Target, the flagellar protein FliJ from Hyphomicrobiales: MAPPREKIFEKVALKQRLDVMRKSRSLAVLREELQKTESLCEQLDAILKDIMTRTGEQSVASLRADSWYRTNVLEQLKTLENRGQFLRTEINDANTELAKVRRKETRALEAARDQKRQRLEKAEQKRESELPLRNKRGVIR

Starting design, a minibinder of 86 residues: SRLLRYLKAYRQFRKRFDERYKKMEKFYGKTKGPSSRTVRIYKLLAKLFKQQMESLVRLLRHAYAEEEEDDDDDDDDDEEELEELE

Backbone model:
């Protein structure tokens, strides 16, 4: 026996609901990684401020070492900023895809409801057409 | 696909990671009598490089797991029927 059409759309809606849960979990992972990237940026900023507040007498070798490490911290900050932008792009794309899946779930649920209503209306119309005609007109004697 | 984008990002970052890490180790090895500040900065940078690589591997693992879930989807005909109603 073939299933009613509303069951087909209910199956699609369930598939979309499971996909919503999966994509939400993926989005949480991306957001966690972005937070970690931002925290690393804060740590590197603190290192830069520490380097820039050097006090006391300094040798030429000490100044060269500080300059080299400053350059490397700045390069690492640039790398983390690029990684942050990559993650923000991926998060935006994931949010867009999640919205699409949620809309499809809603449409599938609406389609299932509409098909169930149509099936029940057809069943009631068929049942009424099978009733004795005299009962419908009140001409029974 | 998400996996292909993450693989591309991983390869590019891995290349830069290796180059920067080797330069950092070489420069530190040439620093005679490093101050406690220099040792602190070197250790923090080494830690940060390792954390970045671990984060990239984690993202790859996640993308790979997501790709396996998508490969099990055999119900595209049901979704096409929904789209025909629109």
């Amino acid at each position: 026996m073939a299933p009613p059409r509303e069951k087909i759309f209910e199956k699609v809606a369930l598939k979309q609901r499971l996909d919503v849960m999966r994509k939400s979990r993926s989005l949480a992972v991306l957001r966690e990684e972005l937070q970690k990237t931002e925290s690393l940026c804060e740590q590197l900023d603190a290192i830069l401020k520490d380097i820039m507040t050097r006090t006391g007498e300094q040798s030429v070798a000490s100044l060269r070492a500080d300059s080299w490490y400053r350059t490397n911290v700045l390069e690492q900050l640039k790398t983390l900023e690029n990684r942050g932008q990559f993650l923000r792009t991926e998060i935006n794309d994931a949010n867009t895809e999640l919205a699409k899946v949620r809309r499809k779930e809603t449409r599938a649920l609406e389609a299932a409801r509409d098909q169930k209503r149509q099936r029940l209306e057809k069943a009631e119309q068929k049942r009424e057409s099978e009733l004795p005609l005299r009962n419908k007109r009140g001409v029974i004697r | 696909s998400r996996l292909l984008r993450y693989l591309k990002a991983y390869r590019q970052f891995r290349k830069r990671f290796d180059e920067r890490y080797k330069k950092m180790e070489k420069f530190y090895g040439k620093t005679k009598g490093p101050s406690s500040r220099t040792v602190r900065i070197y250790k923090l940078l080494a830690k940060l490089f390792k954390q970045q690589m671990e984060s990239l591997v984690r993202l790859l693992r996640h993308a790979y797991a997501e790709e396996e879930e998508d490969d099990d989807d055999d119900d595209d005909d049901d979704e096409e029927e929904l789209e025909e109603l629109e």

The site runs along the target's helices. The binder's first two helices cover a stretch that mixes nonpolar target residues, such as Ile47, Trp68, Tyr69 and Phe86, with charged ones, such as Glu33 and Glu90. Its acidic third helix lies against the target's Phe9 and several lysines and arginines. All structures and binding effects here are predictions, as none of these binders has been made or tested. Each round mutates one binder residue in the best design so far.

## Round 1: Arg37

The first mutation is arginine 37 to isoleucine. This second-helix arginine hydrogen-bonds to the backbone of the target's Asp50 and rests against its like-charged Arg54. The predicted outcome is a large loss of affinity. The variant has no reliably modelled position on the target. Isoleucine removes a possible repulsion, but the lost hydrogen bond probably matters more.

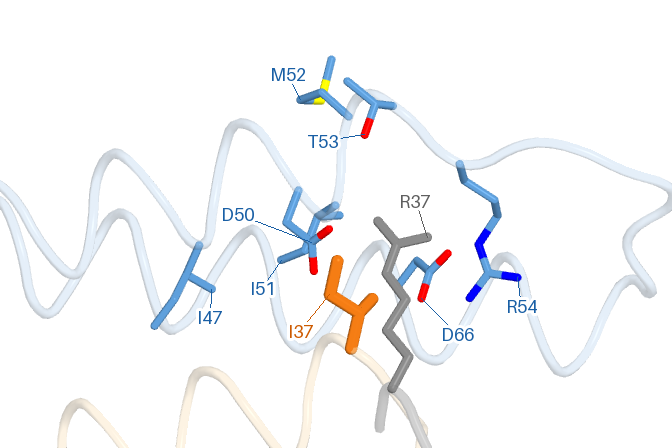
Arginine 37 to isoleucine, overlaid on the earlier pose near the target's Asp50 and Arg54, with the old side chain gray, the new one orange and target residues blue. Throughout, dashed lines are the polar contacts of just the one model drawn; the text counts only contacts that most of the models share.

## Round 2: Leu48

Leucine 48 to methionine alters a residue seated against the target's Leu40 and Leu44. Benchmarked against the best design so far, the variant ranks far lower for predicted binding. Its placement is uncertain. Both side chains are hydrophobic, so the site may prefer leucine's compact, branched shape.

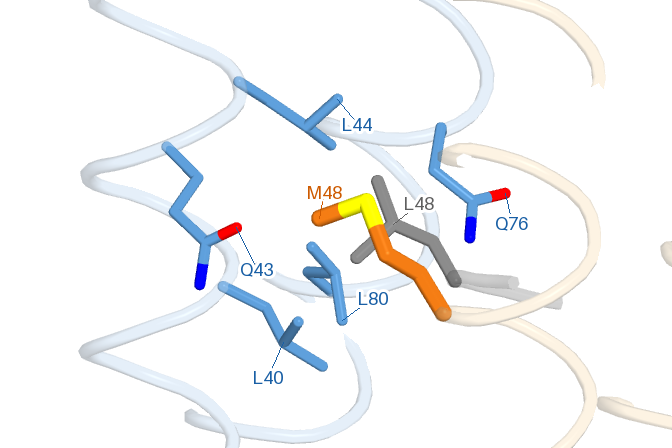
Leucine 48 to methionine, near the target's Leu40, Gln43 and Leu44.

## Round 3: Leu85

In the third helix, leucine 85 to phenylalanine replaces a contact with the target's Phe9. The mutation weakens the predicted association. No dependable complex emerges, though the rigid ring may fit poorly where leucine sat.

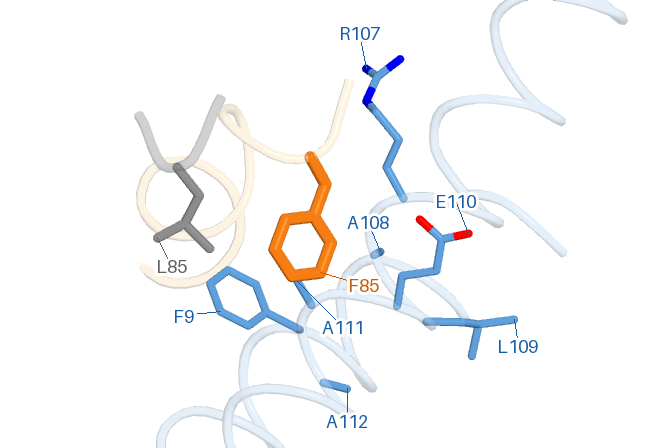
Leucine 85 to phenylalanine, overlaid on the earlier pose near the target's Phe9 and Arg107.

## Round 4: Asp75

Aspartate 75 to valine changes a residue that forms a salt bridge with the target's Lys11 and touches its Lys15. Following the mutation, the complex is predicted to be less stable. Its geometry is unclear, but valine plausibly suffers from offering these lysines no opposite charge.

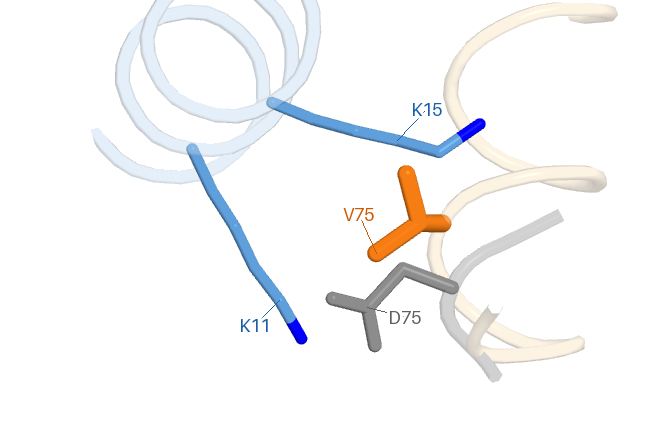
Aspartate 75 to valine, with the target's Lys11 and Lys15.

## Round 5: Gln51

Glutamine 51, which only grazes the target's Leu40, is mutated to tyrosine. The prediction is essentially no change in affinity, and glutamine stays. The ring lies against the target's Lys36 and Leu40, so added contact alone is apparently not enough.

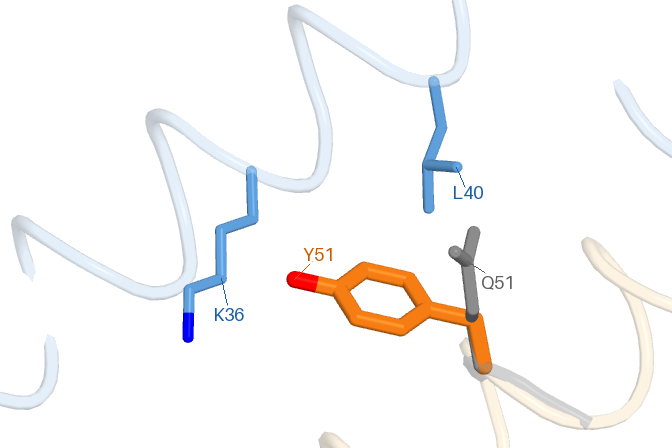
Glutamine 51 to tyrosine, with the target's Lys36 and Leu40.

## Round 6: Tyr28

Tyrosine 28 to lysine affects a residue in marginal contact with the target's Tyr69. This variant ranks far below the best design so far in predicted binding. Its position is unresolved, and so small a contact does not explain the loss. The ring may support the binder's own fold.

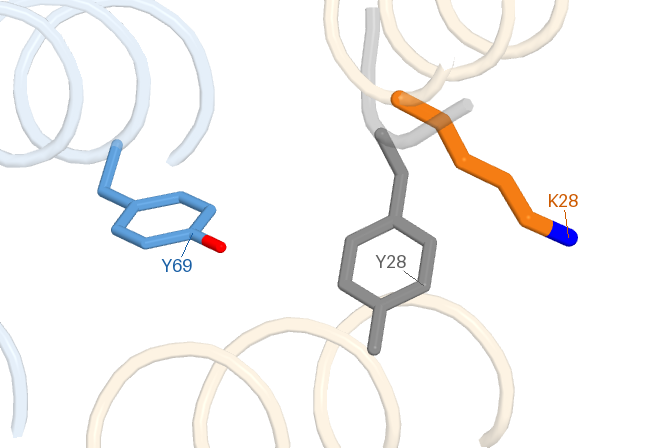
Tyrosine 28 to lysine, with the target's Tyr69.

## Round 7: Arg58

Arginine 58 to glutamate reverses a charge that pairs with the target's Glu33 and sits near its Lys36. The modelled association becomes much weaker, with no trustworthy arrangement of the two proteins. Glutamate could suit Lys36, but turning attraction to Glu33 into repulsion likely outweighs that.

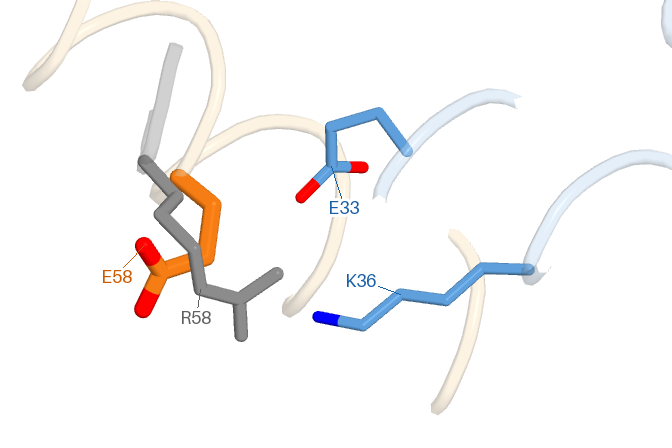
Arginine 58 to glutamate, with the target's Glu33 and Lys36.

## Round 8: Phe13

Phenylalanine 13 to threonine replaces a first-helix ring resting on the target's Thr79. The computed complex is less stable. Threonine just brushes the target's Arg83, while the binder's Tyr6 and Phe49 lose contact with the target's Phe86 and Gln76, respectively. A small side chain probably leaves this surface underfilled.

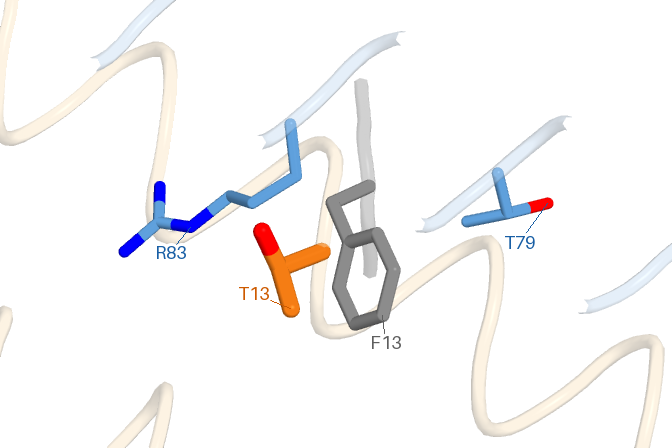
Phenylalanine 13 to threonine, with the target's Thr79 and Arg83.

## Round 9: Leu44

Leucine 44 to lysine puts a charge on a binder residue lying against the target's Ile47. The predicted outcome is a gain of affinity, and the mutation is carried forward.

Lysine keeps the Ile47 contact, presumably through its hydrocarbon stem. Elsewhere, the binder's Arg16 gains a salt bridge with the target's Glu75, while its Arg5 loses one with the target's Glu90. Lysine's charge may suit the nearby target Asp50, but no salt bridge appears between them, so the cause is uncertain.

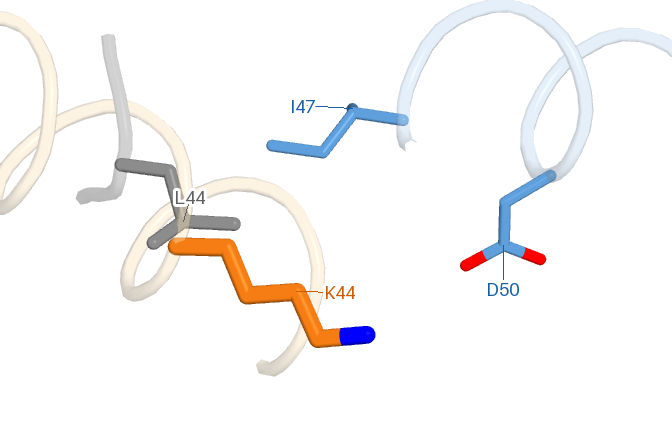
Leucine 44 to lysine, with the target's Ile47 and Asp50.

## Round 10: Leu45

Leucine 45 to valine shortens a side chain nestled among the target's Ile47, Tyr69 and Val73. Against the best design so far, now carrying Lys44, the variant ranks lower for predicted binding. Valine only skims the target's Ile47, Val73 and Gln76, and no longer reaches Tyr69. It seems too short to fill this hydrophobic patch.

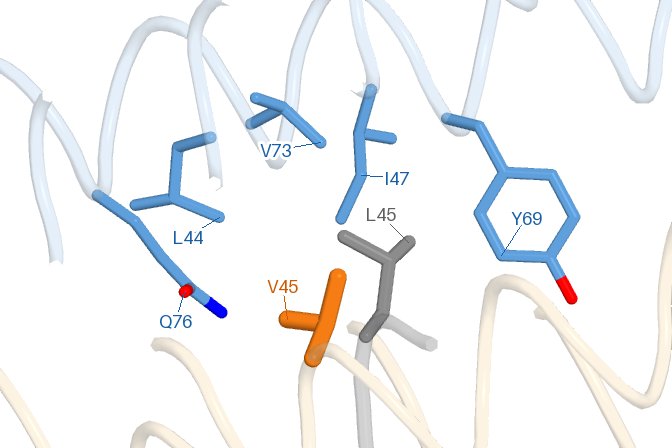
Leucine 45 to valine, with the target's Ile47, Tyr69 and Val73.

## Round 11: Leu45

Leucine 45 to histidine places a polar ring at the same patch of Ile47, Tyr69 and Val73. The mutation greatly weakens the predicted association and leaves the binder's placement in doubt. Together with valine, it suggests that this position needs both reach and nonpolar character.

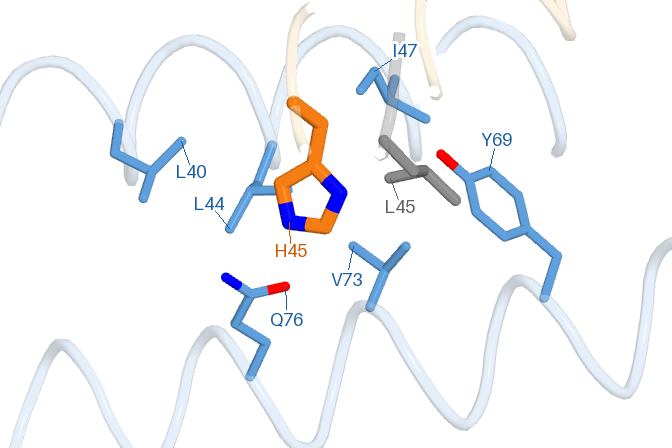
Leucine 45 to histidine, with the target's Ile47, Tyr69 and Val73.

## Round 12: Tyr21

Tyrosine 21, in light contact with the target's Trp68 and Tyr69, is mutated to aspartate. The resulting complex is expected to be much less stable, and cannot be modelled reliably. Those faint contacts explain little. Aspartate favors helices poorly and may disturb the binder's internal packing.

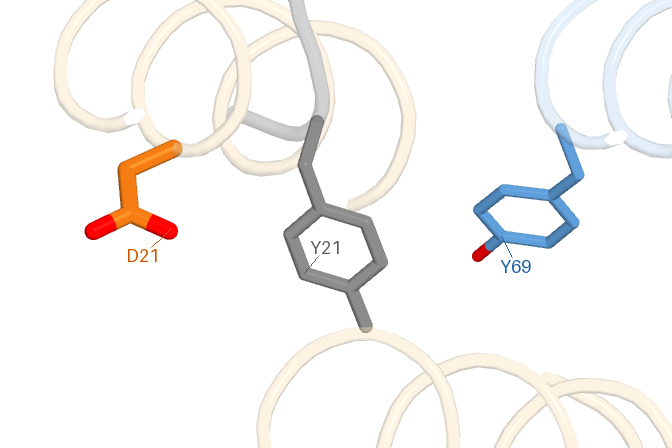
Tyrosine 21 to aspartate, overlaid on the earlier pose near the target's Tyr69.

## Round 13: Glu81

Glutamate 81 to alanine trims a residue that pairs with the target's Arg5 and leans on its Phe9. Predicted affinity is about unchanged, and glutamate is retained. Alanine makes only glancing contact with the target's Ile8, Phe9 and Val12. The binder's Asp78 gains a salt bridge with the target's Lys15 as other polar contacts lapse, so the acidic helix may be able to trade partners.

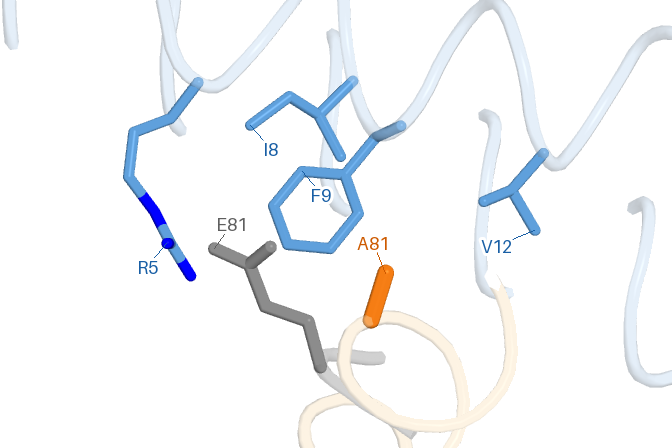
Glutamate 81 to alanine, with the target's Arg5, Ile8, Phe9 and Val12.

## Round 14: His62

Histidine 62 to tryptophan enlarges a ring that hydrogen-bonds to the target's Ser26 and touches its Val29 and Leu30. The variant ranks about level with the best design so far for predicted binding, and is not adopted. Tryptophan keeps the same contacts, probably because it too offers a flat ring and a hydrogen-bond donor.

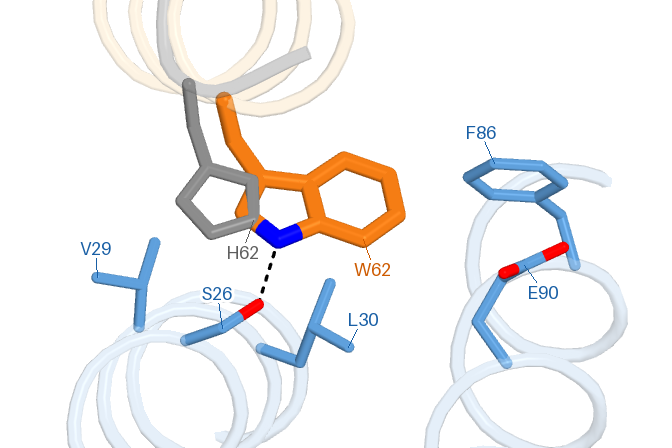
Histidine 62 to tryptophan, with the target's Ser26, Val29 and Leu30.

## Round 15: Gln52

Glutamine 52 to alanine shrinks a residue that hydrogen-bonds to the target's Gln76 and rests on its Leu80. The mutation strengthens the predicted association and joins Lys44 in the best design so far.

Alanine itself hardly reaches the target, just grazing Leu40. The binder's Arg5 and Tyr6 now make polar contacts with the target's Glu90, and its Arg2 with the target's Ser26, although the salt bridge to Glu75 disappears. A small, helix-favoring residue may let the binder settle more comfortably.

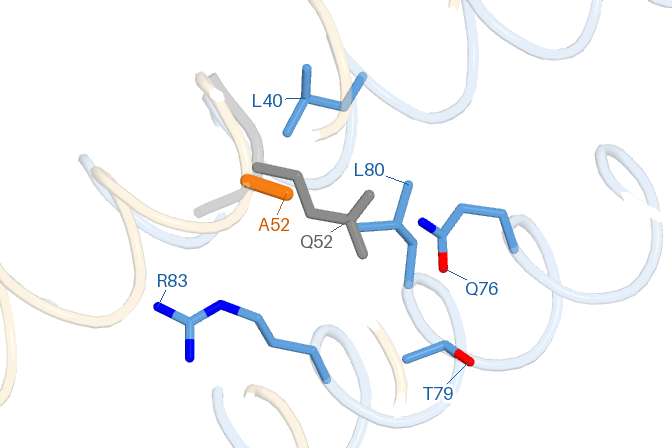
Glutamine 52 to alanine, with the target's Leu40, Gln76 and Leu80.

## Round 16: Tyr10

Tyrosine 10 to phenylalanine removes the hydroxyl from a residue with no consistent target contact. Afterward, the predicted complex is much less stable. The new ring touches the target's Phe86, but the binder's Arg2, Phe13 and Ser55 lose contacts with the target's Ser26, Thr79 and Arg83, respectively. The hydroxyl may act indirectly, within the binder.

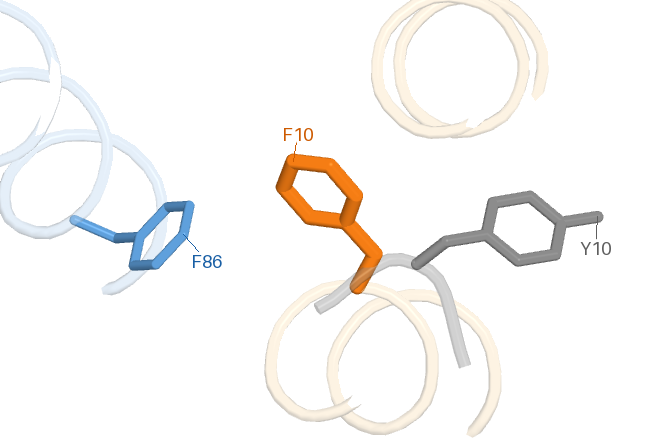
Tyrosine 10 to phenylalanine, with the target's Phe86.

## Round 17: Arg20

Arginine 20 to phenylalanine replaces a residue that lies against the target's Glu75 and forms a salt bridge with it. The prediction is a gain of affinity, so Phe20 is kept alongside Lys44 and Ala52.

The ring settles on the target's Asn72 and Gln76. The binder's Lys23 gains a hydrogen bond to that asparagine, and its Phe49 reaches the target's Leu44. Covering these uncharged side chains may be worth more than a salt bridge that must compete with water.

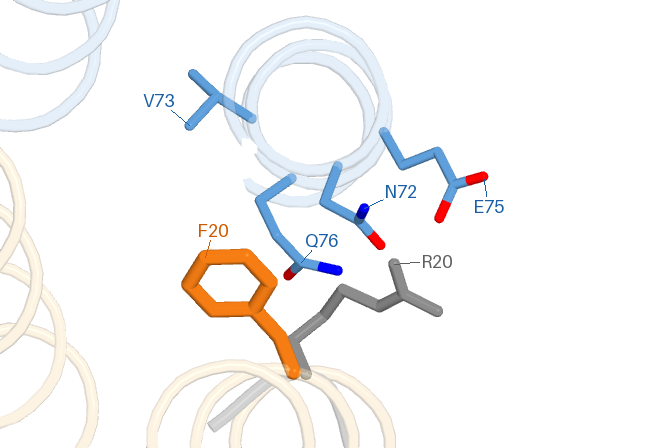
Arginine 20 to phenylalanine, with the target's Asn72, Glu75 and Gln76.

## Round 18: Tyr10

Tyrosine 10 to phenylalanine is now made with Phe20 present, the tyrosine still lacking a regular target partner. The variant ranks far lower for predicted binding than the best design so far. This phenylalanine has no lasting contact either. Among other shifts, the binder's Arg2 again loses its hydrogen bond to the target's Ser26. The repeated loss supports an indirect role for the hydroxyl.

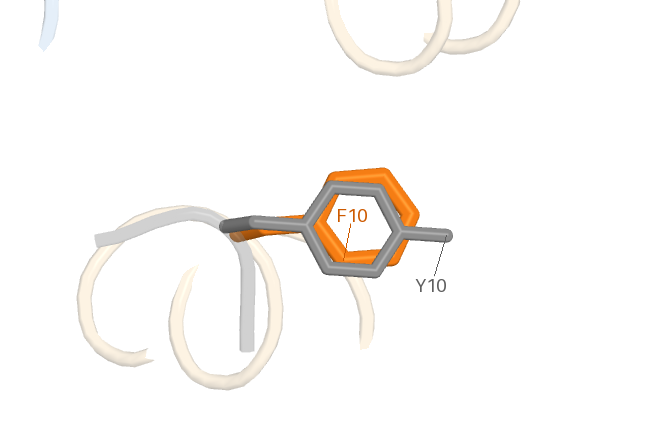
Tyrosine 10 to phenylalanine, with no target residue near enough to draw.

## Round 19: Arg37

Arginine 37 to serine changes a residue that by now forms salt bridges with the target's Asp50 and Asp66 and hydrogen-bonds to the backbone of its Asp50, Ile51 and Thr53. The predicted association weakens sharply, and no credible bound arrangement remains. Like isoleucine, serine lacks the reach and positive charge that this site appears to need.

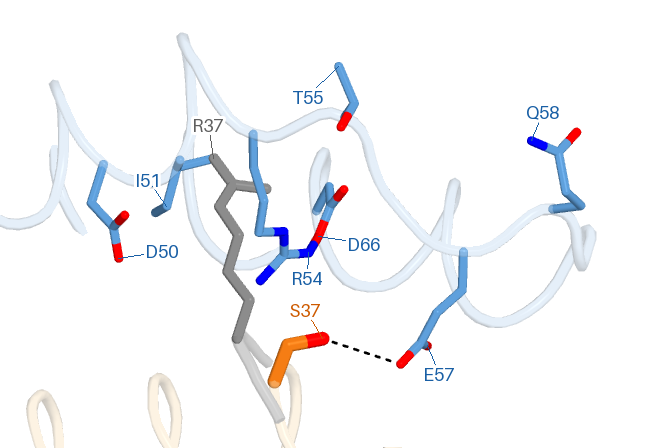
Arginine 37 to serine, near the target's Asp50, Ile51 and Asp66.

The best design overall combines leucine 44 to lysine, glutamine 52 to alanine and arginine 20 to phenylalanine. It ranks far above the starting design for predicted binding, with a confidently modelled interface.

Final design: SRLLRYLKAYRQFRKRFDEFYKKMEKFYGKTKGPSSRTVRIYKKLAKLFKQAMESLVRLLRHAYAEEEEDDDDDDDDDEEELEELE

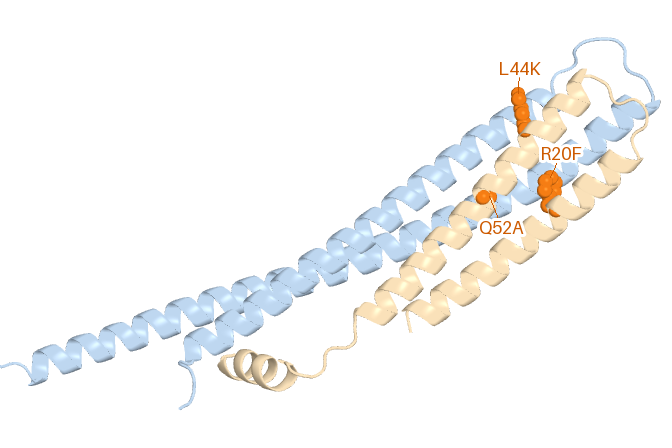
The final complex, with the target pale blue, the binder pale orange and the mutated side chains as orange spheres.

The predictions favor a nonpolar center flanked by matched charges. On the binder's second helix, that means leucine at 45 against the target's Ile47, Tyr69 and Val73, and leucine at 48 against its Leu40 and Leu44. Alanine is preferred to glutamine at 52, and lysine to leucine at 44. On the first helix, phenylalanine at 13 covers the target's Thr79 and Phe86, and another at 20 covers its Asn72 and Gln76.

Around this center, the predictions favor Arg37 facing the target's Asp50 and Asp66, Arg58 facing its Glu33, Asp75 facing its Lys11, and Leu85 against its Phe9. Binder positions 51, 62 and 81 accept the substitutions tried, without clear benefit.

The changes to avoid, on these predictions, are removing or reversing the charges at 37, 58 and 75, shrinking or reshaping the nonpolar anchors, and replacing the binder's Tyr10, Tyr21 or Tyr28, which appear to matter despite little direct contact with the target.